The target was phosphoglycerate mutase (2,3-diphosphoglycerate-dependent) from Planctomycetota.

Target sequence: MSRTVTLVRHPPVADSIVGFCYGASDVPLGPEGIAVARELVVILSQRSVTRIVHTGLSRTAVVAEGLAERIGIPTVADFRLRERHFGTWELRRWDDIYAETGEEMMGIIQAPDSWRPPGGETLFEMRDRALAWYHELPADGHSIAIAHGGPIAAILGTLQGVPAAEWVKLIPRPGQIVSIS

Starting minibinder sequence: MKKEFKFSEEEKKLISLASKILIEVPGKEGEKFLEEIEEKRDKFKTSKDYVNYQIYKFFKYIPFDDPEI

Computed backbone of the complex, before any changes:
């Protein structure tokens, strides 16, 4: 066993954006999220780590940069691990999206290869870029990626042979650490 | 106050999936979702609207579960 991959879902975002669709938009951690980020840095620093990746969004970068500083390994951004792009739905309340376009909610799950919010990604487009990152990793070492619920669930679901409609069950909680191999 | 829907086979699958997902939401939020869905059942015109409501509620709530740490 020469390769280990650890995926971490970013900590909770600011309370003011709870209930919003934010996708690939850059939204900040809240005070609870910052506290969780500090705990994650301590926990993750106790492992042998060779690579630290984040998504370029502040909510993932805070954890990755803190870890990088603590253990003396540089971190890099890889935009392929960003959350699903929700296009024109981003930075709107889910309540408002539902009130306006509620007939499309089934599309989030039901048509993973063809349905996308206007200007956004299909589920499979997001999956494909996340898997490309995963399969391009070096054959050795321990890679830690701080990322988002959607891409993590898509990687796990694909590796486990889970149908795409059921990947929502694999979404980790904010701050959860998931190790592969 | 009950309303009987005529569900397509596709809608039956989505209702089953949405209900399974909502039941698995941790804590008391799953119970709250089930109560809200039952209370609102008669307000939906179609089975598709009913299913879309369940999916919307799922995506509104699940990103904000308590952190693992």
């Amino acid at each position: 066993m020469s390769r280990t991959v650890t995926l971490v879902r970013h900590p909770p975002v600011a309370d003011s954006i709870v209930g919003f669709c934010y996708g690939a938009s850059d939204v900040p951690l809240g005070p609870e999220g910052i506290a969780v980020a500090r705990e994650l840095v301590v926990i993750l620093s106790q492992r042998s780590v060779t690579r630290i990746v984040h998504t370029g969004l502040s909510r993932t970068a805070v954890v990755a940069e803190g870890l990088a500083e603590r253990i003396g390994i540089p971190t890099v951004a890889d935009f392929r691990l960003r959350e699903r792009h929700f296009g024109t739905w981003e930075l709107r309340r889910w309540d408002d999206i539902y009130a306006e376009t509620g007939e499309e909610m089934m599309g989030i799950i039901q048509a993973p290869d063809s349905w996308r919010p206007p200007g956004g990604e299909t589920l499979f487009e997001m999956r494909d870029r996340a898997l490309a990152w995963y399969h391009e990793l070096p054959a050795d070492g321990h890679s830690i990626a701080i990322a988002h619920g959607g891409p993590i669930a898509a990687i796990l679901g694909t590796l486990q042979g889970v149908p795409a409609a059921e990947w929502v069950k694999l979404i980790p909680r904010p701050g959860q650490i998931v190790s592969i191999s | 106050m009950k309303k009987e829907f005529k569900f397509s086979e596709e809608e039956k699958k989505l209702i089953s999936l949405a209900s399974k997902i909502l039941i698995e939401v941790p804590g008391k939020e799953g119970e709250k979702f089930l109560e809200e869905i039952e209370e609102k059942r008669d307000k939906f015109k179609t089975s598709k609207d009913y299913v879309n409501y369940q999916i919307y509620k799922f995506f509104k709530y699940i990103p904000f579960d308590d952190p693992e740490i």

Every structure and binding effect described here was computed, not measured.

Predicted engagement of the target by the N52R+Y53I mutant waned sharply relative to the starting design. In the binder's third helix, Asn52 had hydrogen bonded to the target backbone at Glu103, Met105 and Met106, while Tyr53 lay against target Tyr98. The mutant could not be placed reliably. Arginine may have been too long for this close approach, but either substitution could have been responsible.

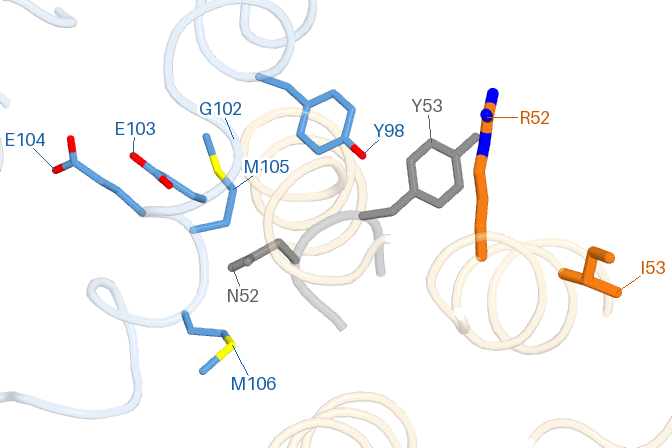
N52R+Y53I overlaid on the earlier pose near target Tyr98, Glu103 and Met106, with old side chains gray, new ones orange and target residues blue. Dashes in these pictures mark polar contacts in a single prediction; the text goes by what most predictions agree on, which may be fewer bonds.

Put simply, K60I+P67Y made the binder stick less tightly in the prediction. Binder Lys60 had touched target Trp94 and formed a salt bridge with Asp95, which isoleucine cannot do. In the binder's tail, Pro67 had rested on target Pro12 and Val36. No dependable pose emerged to separate the two effects.

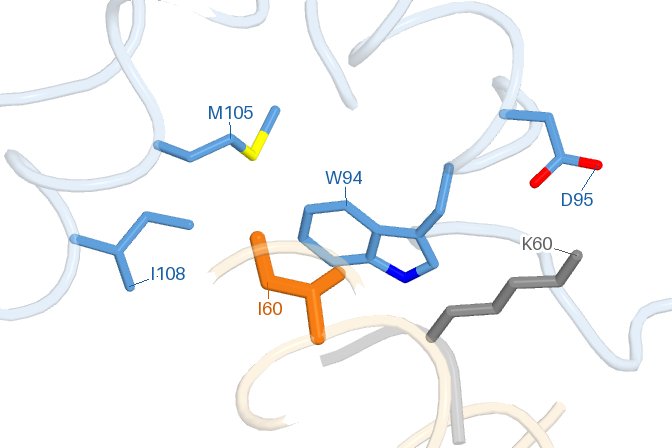
K60I overlaid on the earlier pose near target Trp94 and Asp95.

Modeled next was I55T+F58H, which appeared to impair binding severely. Binder Ile55 had packed against target Met105, Met106 and Ile109, and binder Phe58 against target Val168. The new pose was uncertain, but more polar side chains plausibly suited these greasy surfaces poorly.

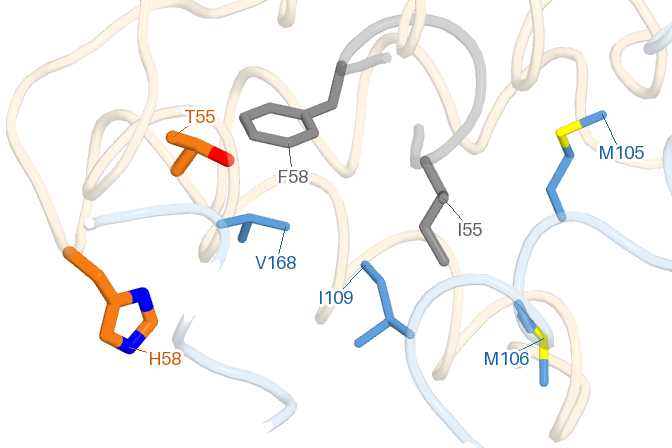
I55T+F58H overlaid on the earlier pose near target Met106, Ile109 and Val168.

As far as predicted binding went, P26R was strongly detrimental. Pro26, at the end of the binder's first helix, had leaned on target Arg173. Another positive charge there might have been repelled, although the model offered no trustworthy pose to check this. The starting design remained the current lead.

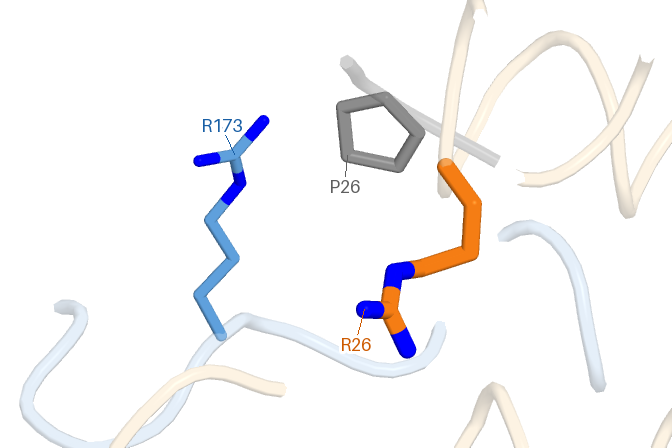
P26R overlaid on the earlier pose beside target Arg173.

Computed engagement by the P26R+P63Y mutant intensified greatly. Pro63, in the binder's third helix, had only grazed target Arg9 and Pro174. Tyr63 instead packed against target Glu83, Gly150 and Ile171 and hydrogen bonded to Glu83, putting both ring and hydroxyl to use. The binder shifted, bringing its Val25 onto target Lys169 and its Lys57 into a salt bridge with target Asp95, while its Asn52 lost a hydrogen bond to the target backbone at Met105.

Binder Arg26 sat near the like charge of target Arg173. Since P26R alone had fared badly, the gain pointed to Tyr63, at least alongside Arg26. Both substitutions were carried forward in the current lead.

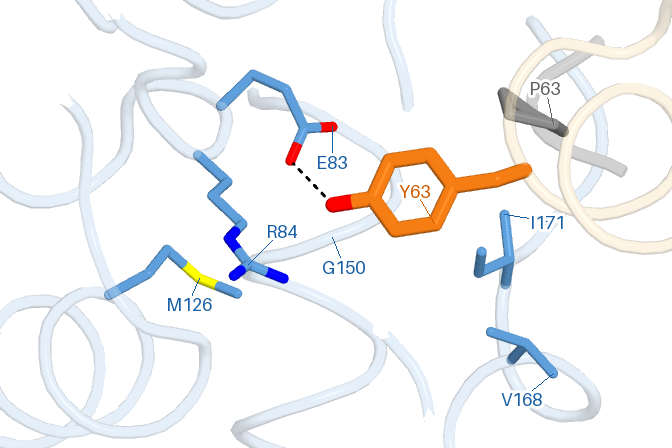
P63Y near target Glu83, Gly150 and Ile171, with the earlier binder overlaid on the mutant's pose.

In short, L14T+Y53V was predicted to make the binder hold far less tightly than the current lead. Binder Val53 kept the packing and backbone hydrogen bond that Tyr53 had made with target Tyr98. In the first helix, Thr14 lost Leu14's contact with target Gln110, and binder Asn52 also left target Met106. Lost packing may explain the decline, though neither substitution was tested alone.

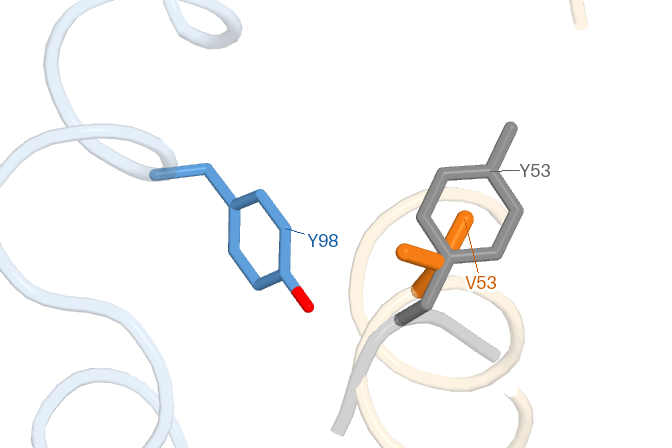
Y53V beside target Tyr98.

N52A was modeled next and appeared to enhance binding. Binder Asn52 had touched target Glu103 and Met106, whereas Ala52 touched only Glu103, and binder Tyr63 gained contact with target Phe86. Asparagine's original hydrogen bonds were already absent in the current lead, so trimming it perhaps cost little and let the helix settle. N52A joined the current lead.

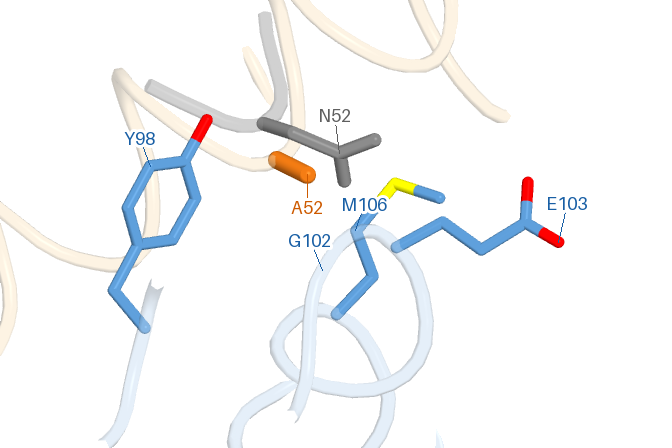
N52A near target Glu103 and Met106.

For binding the target, I62L was computed to be detrimental. Both isoleucine and leucine packed against target Val168 from the binder's third helix, so the contacts did not explain the difference.

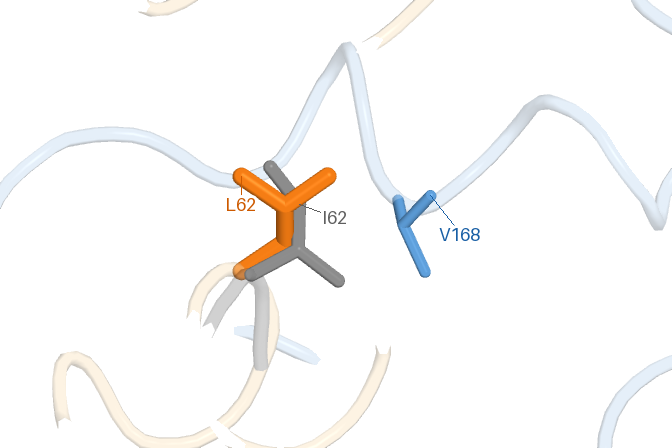
I62L beside target Val168.

Engagement by the R26L+D66H mutant waned markedly in the model. Binder Leu26 removed the like-charge pairing with target Arg173 but found no lasting partner. In the tail, Asp66 had touched target Val18 and hydrogen bonded to the Gly19 backbone, and His66 did neither. Salt bridges from binder Asp65 to target Arg9 and from binder Lys57 to target Asp95 also disappeared, although binder Lys60 took over the latter. A loosened tail was a plausible cause.

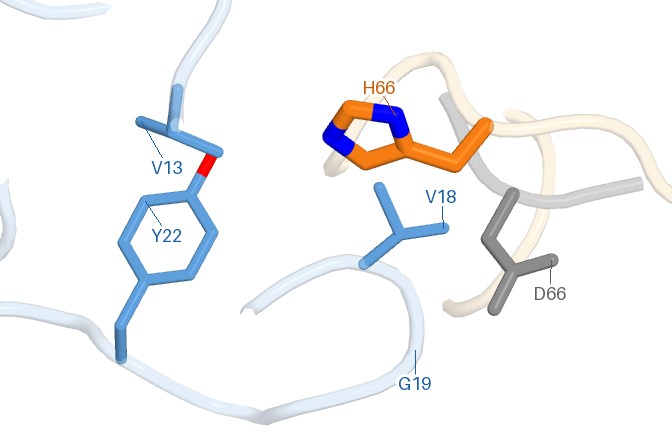
D66H near target Val18 and Gly19.

Simply stated, R26L+I55T weakened the binder's predicted grip. Binder Leu26 again made no stable contact, while Thr55 still touched target Met106, as Ile55 had. Threonine offers methionine less nonpolar surface, which may have mattered, but the loss of Arg26 could also have contributed. A new salt bridge from binder Lys20 to target Glu166 did not compensate.

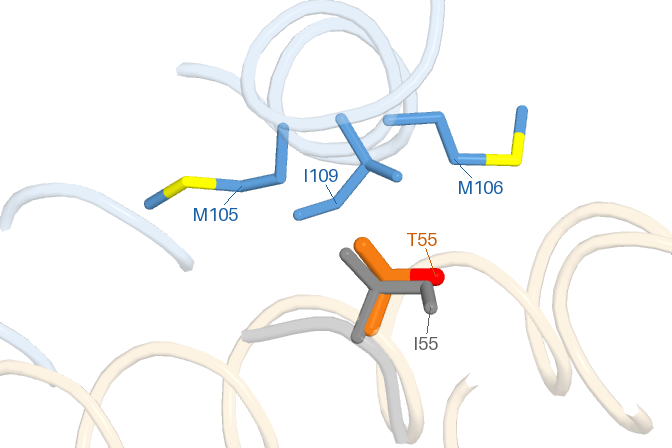
I55T near target Met105, Met106 and Ile109.

The next mutant modeled was Y63K, and it appeared to impair binding greatly. Binder Lys63 formed a salt bridge with target Glu83 but gave up tyrosine's packing against Glu83, Phe86, Gly150 and Ile171. Neighboring binder Phe64 also lost target Cys21. This single substitution suggested that filling the site with a ring mattered more than matching its charge.

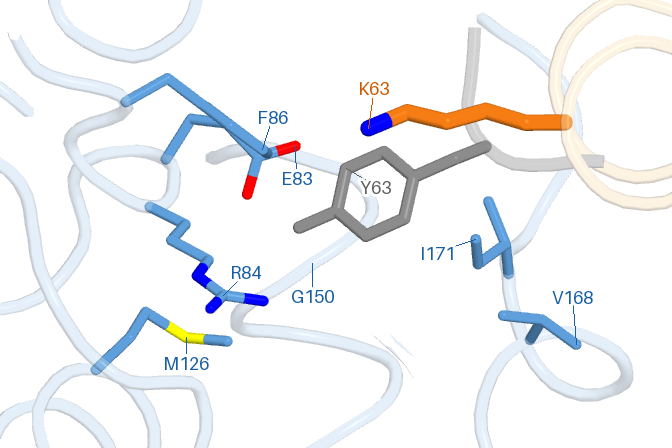
Y63K near target Glu83, Phe86, Gly150 and Ile171.

Where predicted binding was concerned, A52L+Y56M was unfavorable. Binder Leu52 reached beyond target Glu103 to Tyr98, Gly102 and Met106. Binder Met56 kept Tyr56's packing on target Trp94, Tyr98 and Met105 but lost its hydrogen bond to Asp95. Farther along, binder Phe58 and Phe64 left target Val168 and Cys21, respectively. Extra bulk at position 52 may have nudged the helix, or the missing hydroxyl may have been the greater cost.

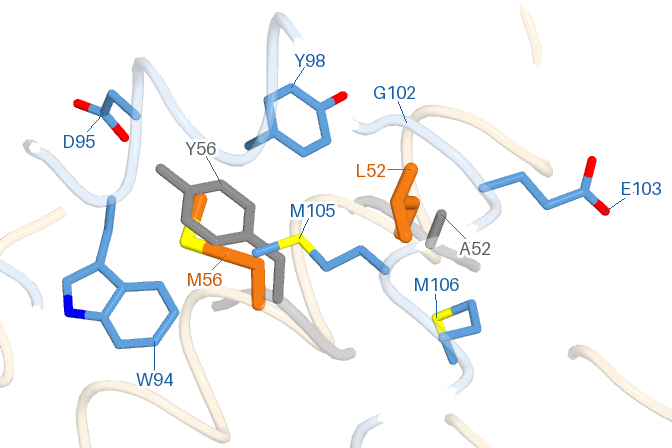
A52L+Y56M near target Trp94, Asp95, Tyr98 and Glu103.

Modeled engagement by the L17W mutant fell steeply. Leu17, in the binder's first helix, had rested on target Ala165. Tryptophan kept that contact, hydrogen bonded to the Ala165 backbone and reached target Ile109. However, binder Leu14 lost target Ile109 and Gln110, and binder Tyr63 lost target Phe86. The large ring seemed to win its contacts by displacing more useful ones.

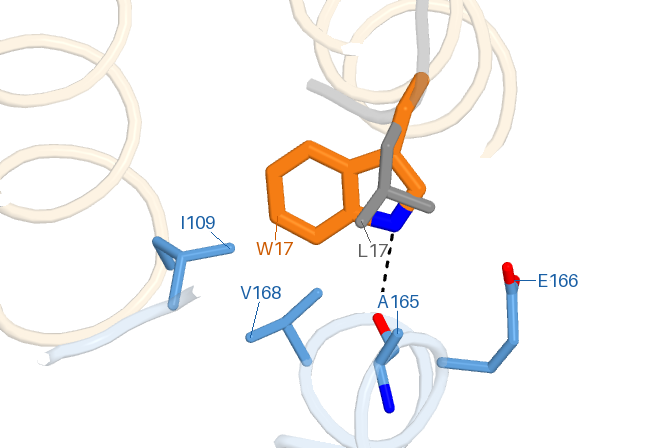
L17W near target Ile109 and Ala165.

Put plainly, R26P+Q54M was expected to make the binder stick much less tightly. Restoring binder Pro26 removed the like-charge pairing without restoring its packing on target Arg173, and neither Gln54 nor Met54 held a target contact. Elsewhere, binder Phe59 and Phe64 both lost target Phe86, and Phe64 lost Cys21. The aromatic cluster apparently loosened, though the local contacts did not show why.

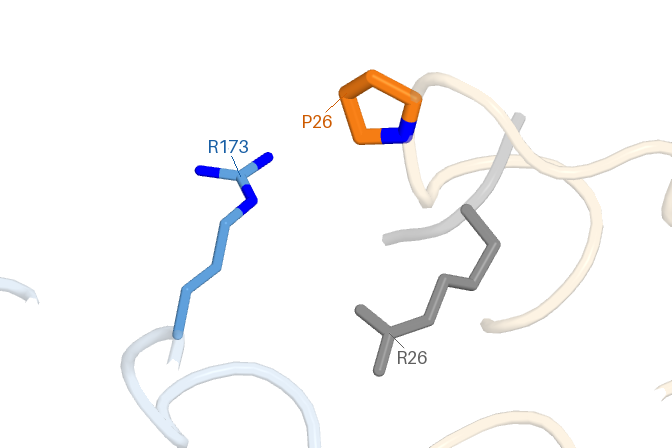
R26P beside target Arg173.

When D49W+D65Q was modeled, it appeared to impair binding badly. Binder Asp49 had only brushed target Tyr98, whereas Asp65 in the tail had formed a salt bridge with target Arg9 and touched Pro174. Neutral glutamine cannot supply that charge pairing, but with no reliable pose, harm from the bulky tryptophan remained equally possible.

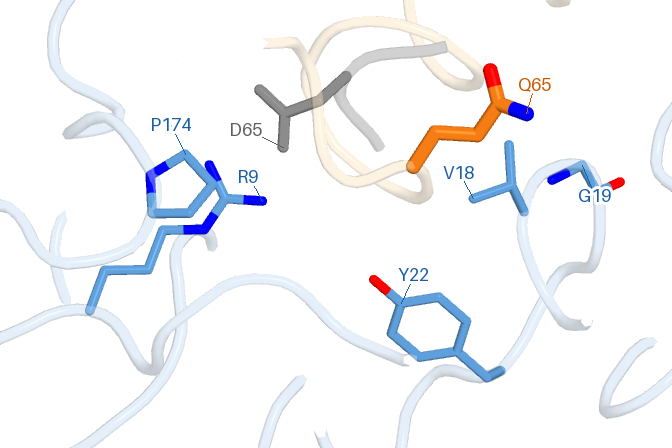
D65Q overlaid on the earlier pose near target Arg9 and Pro174.

In terms of computed binding, Y63R+D65A was highly detrimental. Of Tyr63's partners, binder Arg63 retained only target Ile171, and binder Ala65 lost target Arg9 and Pro174. The pose shifted, separating binder Val25 from target Lys169 and binder Phe59 from target Phe86. Removing the ring and the acid together probably cost neighboring anchors.

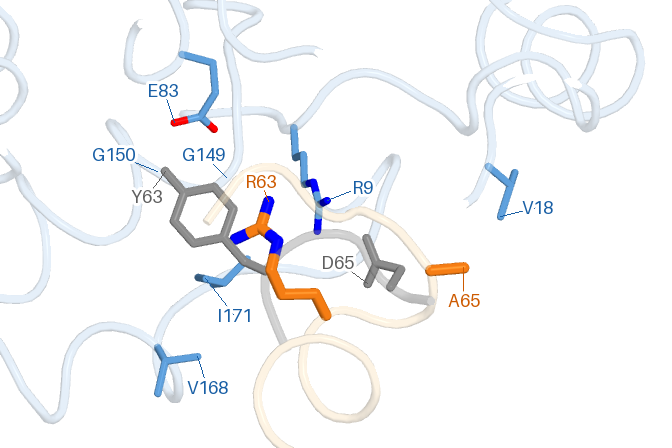
Y63R+D65A near target Arg9, Glu83 and Ile171.

The best design overall carried P26R+N52A+P63Y. It had a confidently modeled interface and was predicted to bind far better than the starting design.

Final sequence: MKKEFKFSEEEKKLISLASKILIEVRGKEGEKFLEEIEEKRDKFKTSKDYVAYQIYKFFKYIYFDDPEI

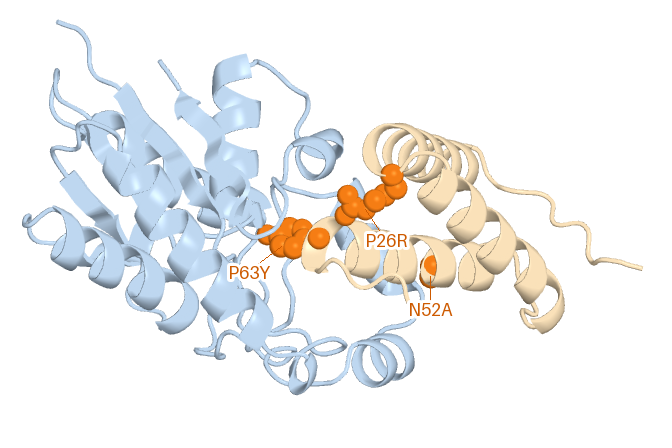
The final complex, with the target pale blue, the binder pale orange and side chains differing from the start shown as orange spheres.

The predictions favored a binder whose third helix presented aromatic side chains to the target. The clearest case was binder Tyr63, which packed against target Phe86, Gly150 and Ile171 while hydrogen bonding to Glu83. Binder Tyr56, Phe59 and Phe64 gathered around target Trp94, with the Tyr56 hydroxyl reaching Asp95. Nonpolar side chains carried much of the rest: binder Ile55 on target Met106, binder Phe58 and Ile62 on target Val168, and the first helix's Leu14 and Leu17 on target Ile109 and Ala165, respectively. At binder position 52, facing target Glu103, small alanine was preferred.

Mutants that replaced the acidic tail residues all fared worse, though always with a second substitution, which tentatively favored keeping binder Asp65 for target Arg9 and binder Asp66 for the target's Gly19 backbone. Binder Arg26 stayed despite its like-charged neighbor, but no benefit of its own was established.

The predictions argued against a positive side chain at binder position 63, tryptophan at 17, leucine at 62 and, less certainly, threonine at 14 or 55. They also cautioned against chasing individual contacts, since a salt bridge from binder Lys60 to target Asp95 appeared in several mutants whose predicted binding fell.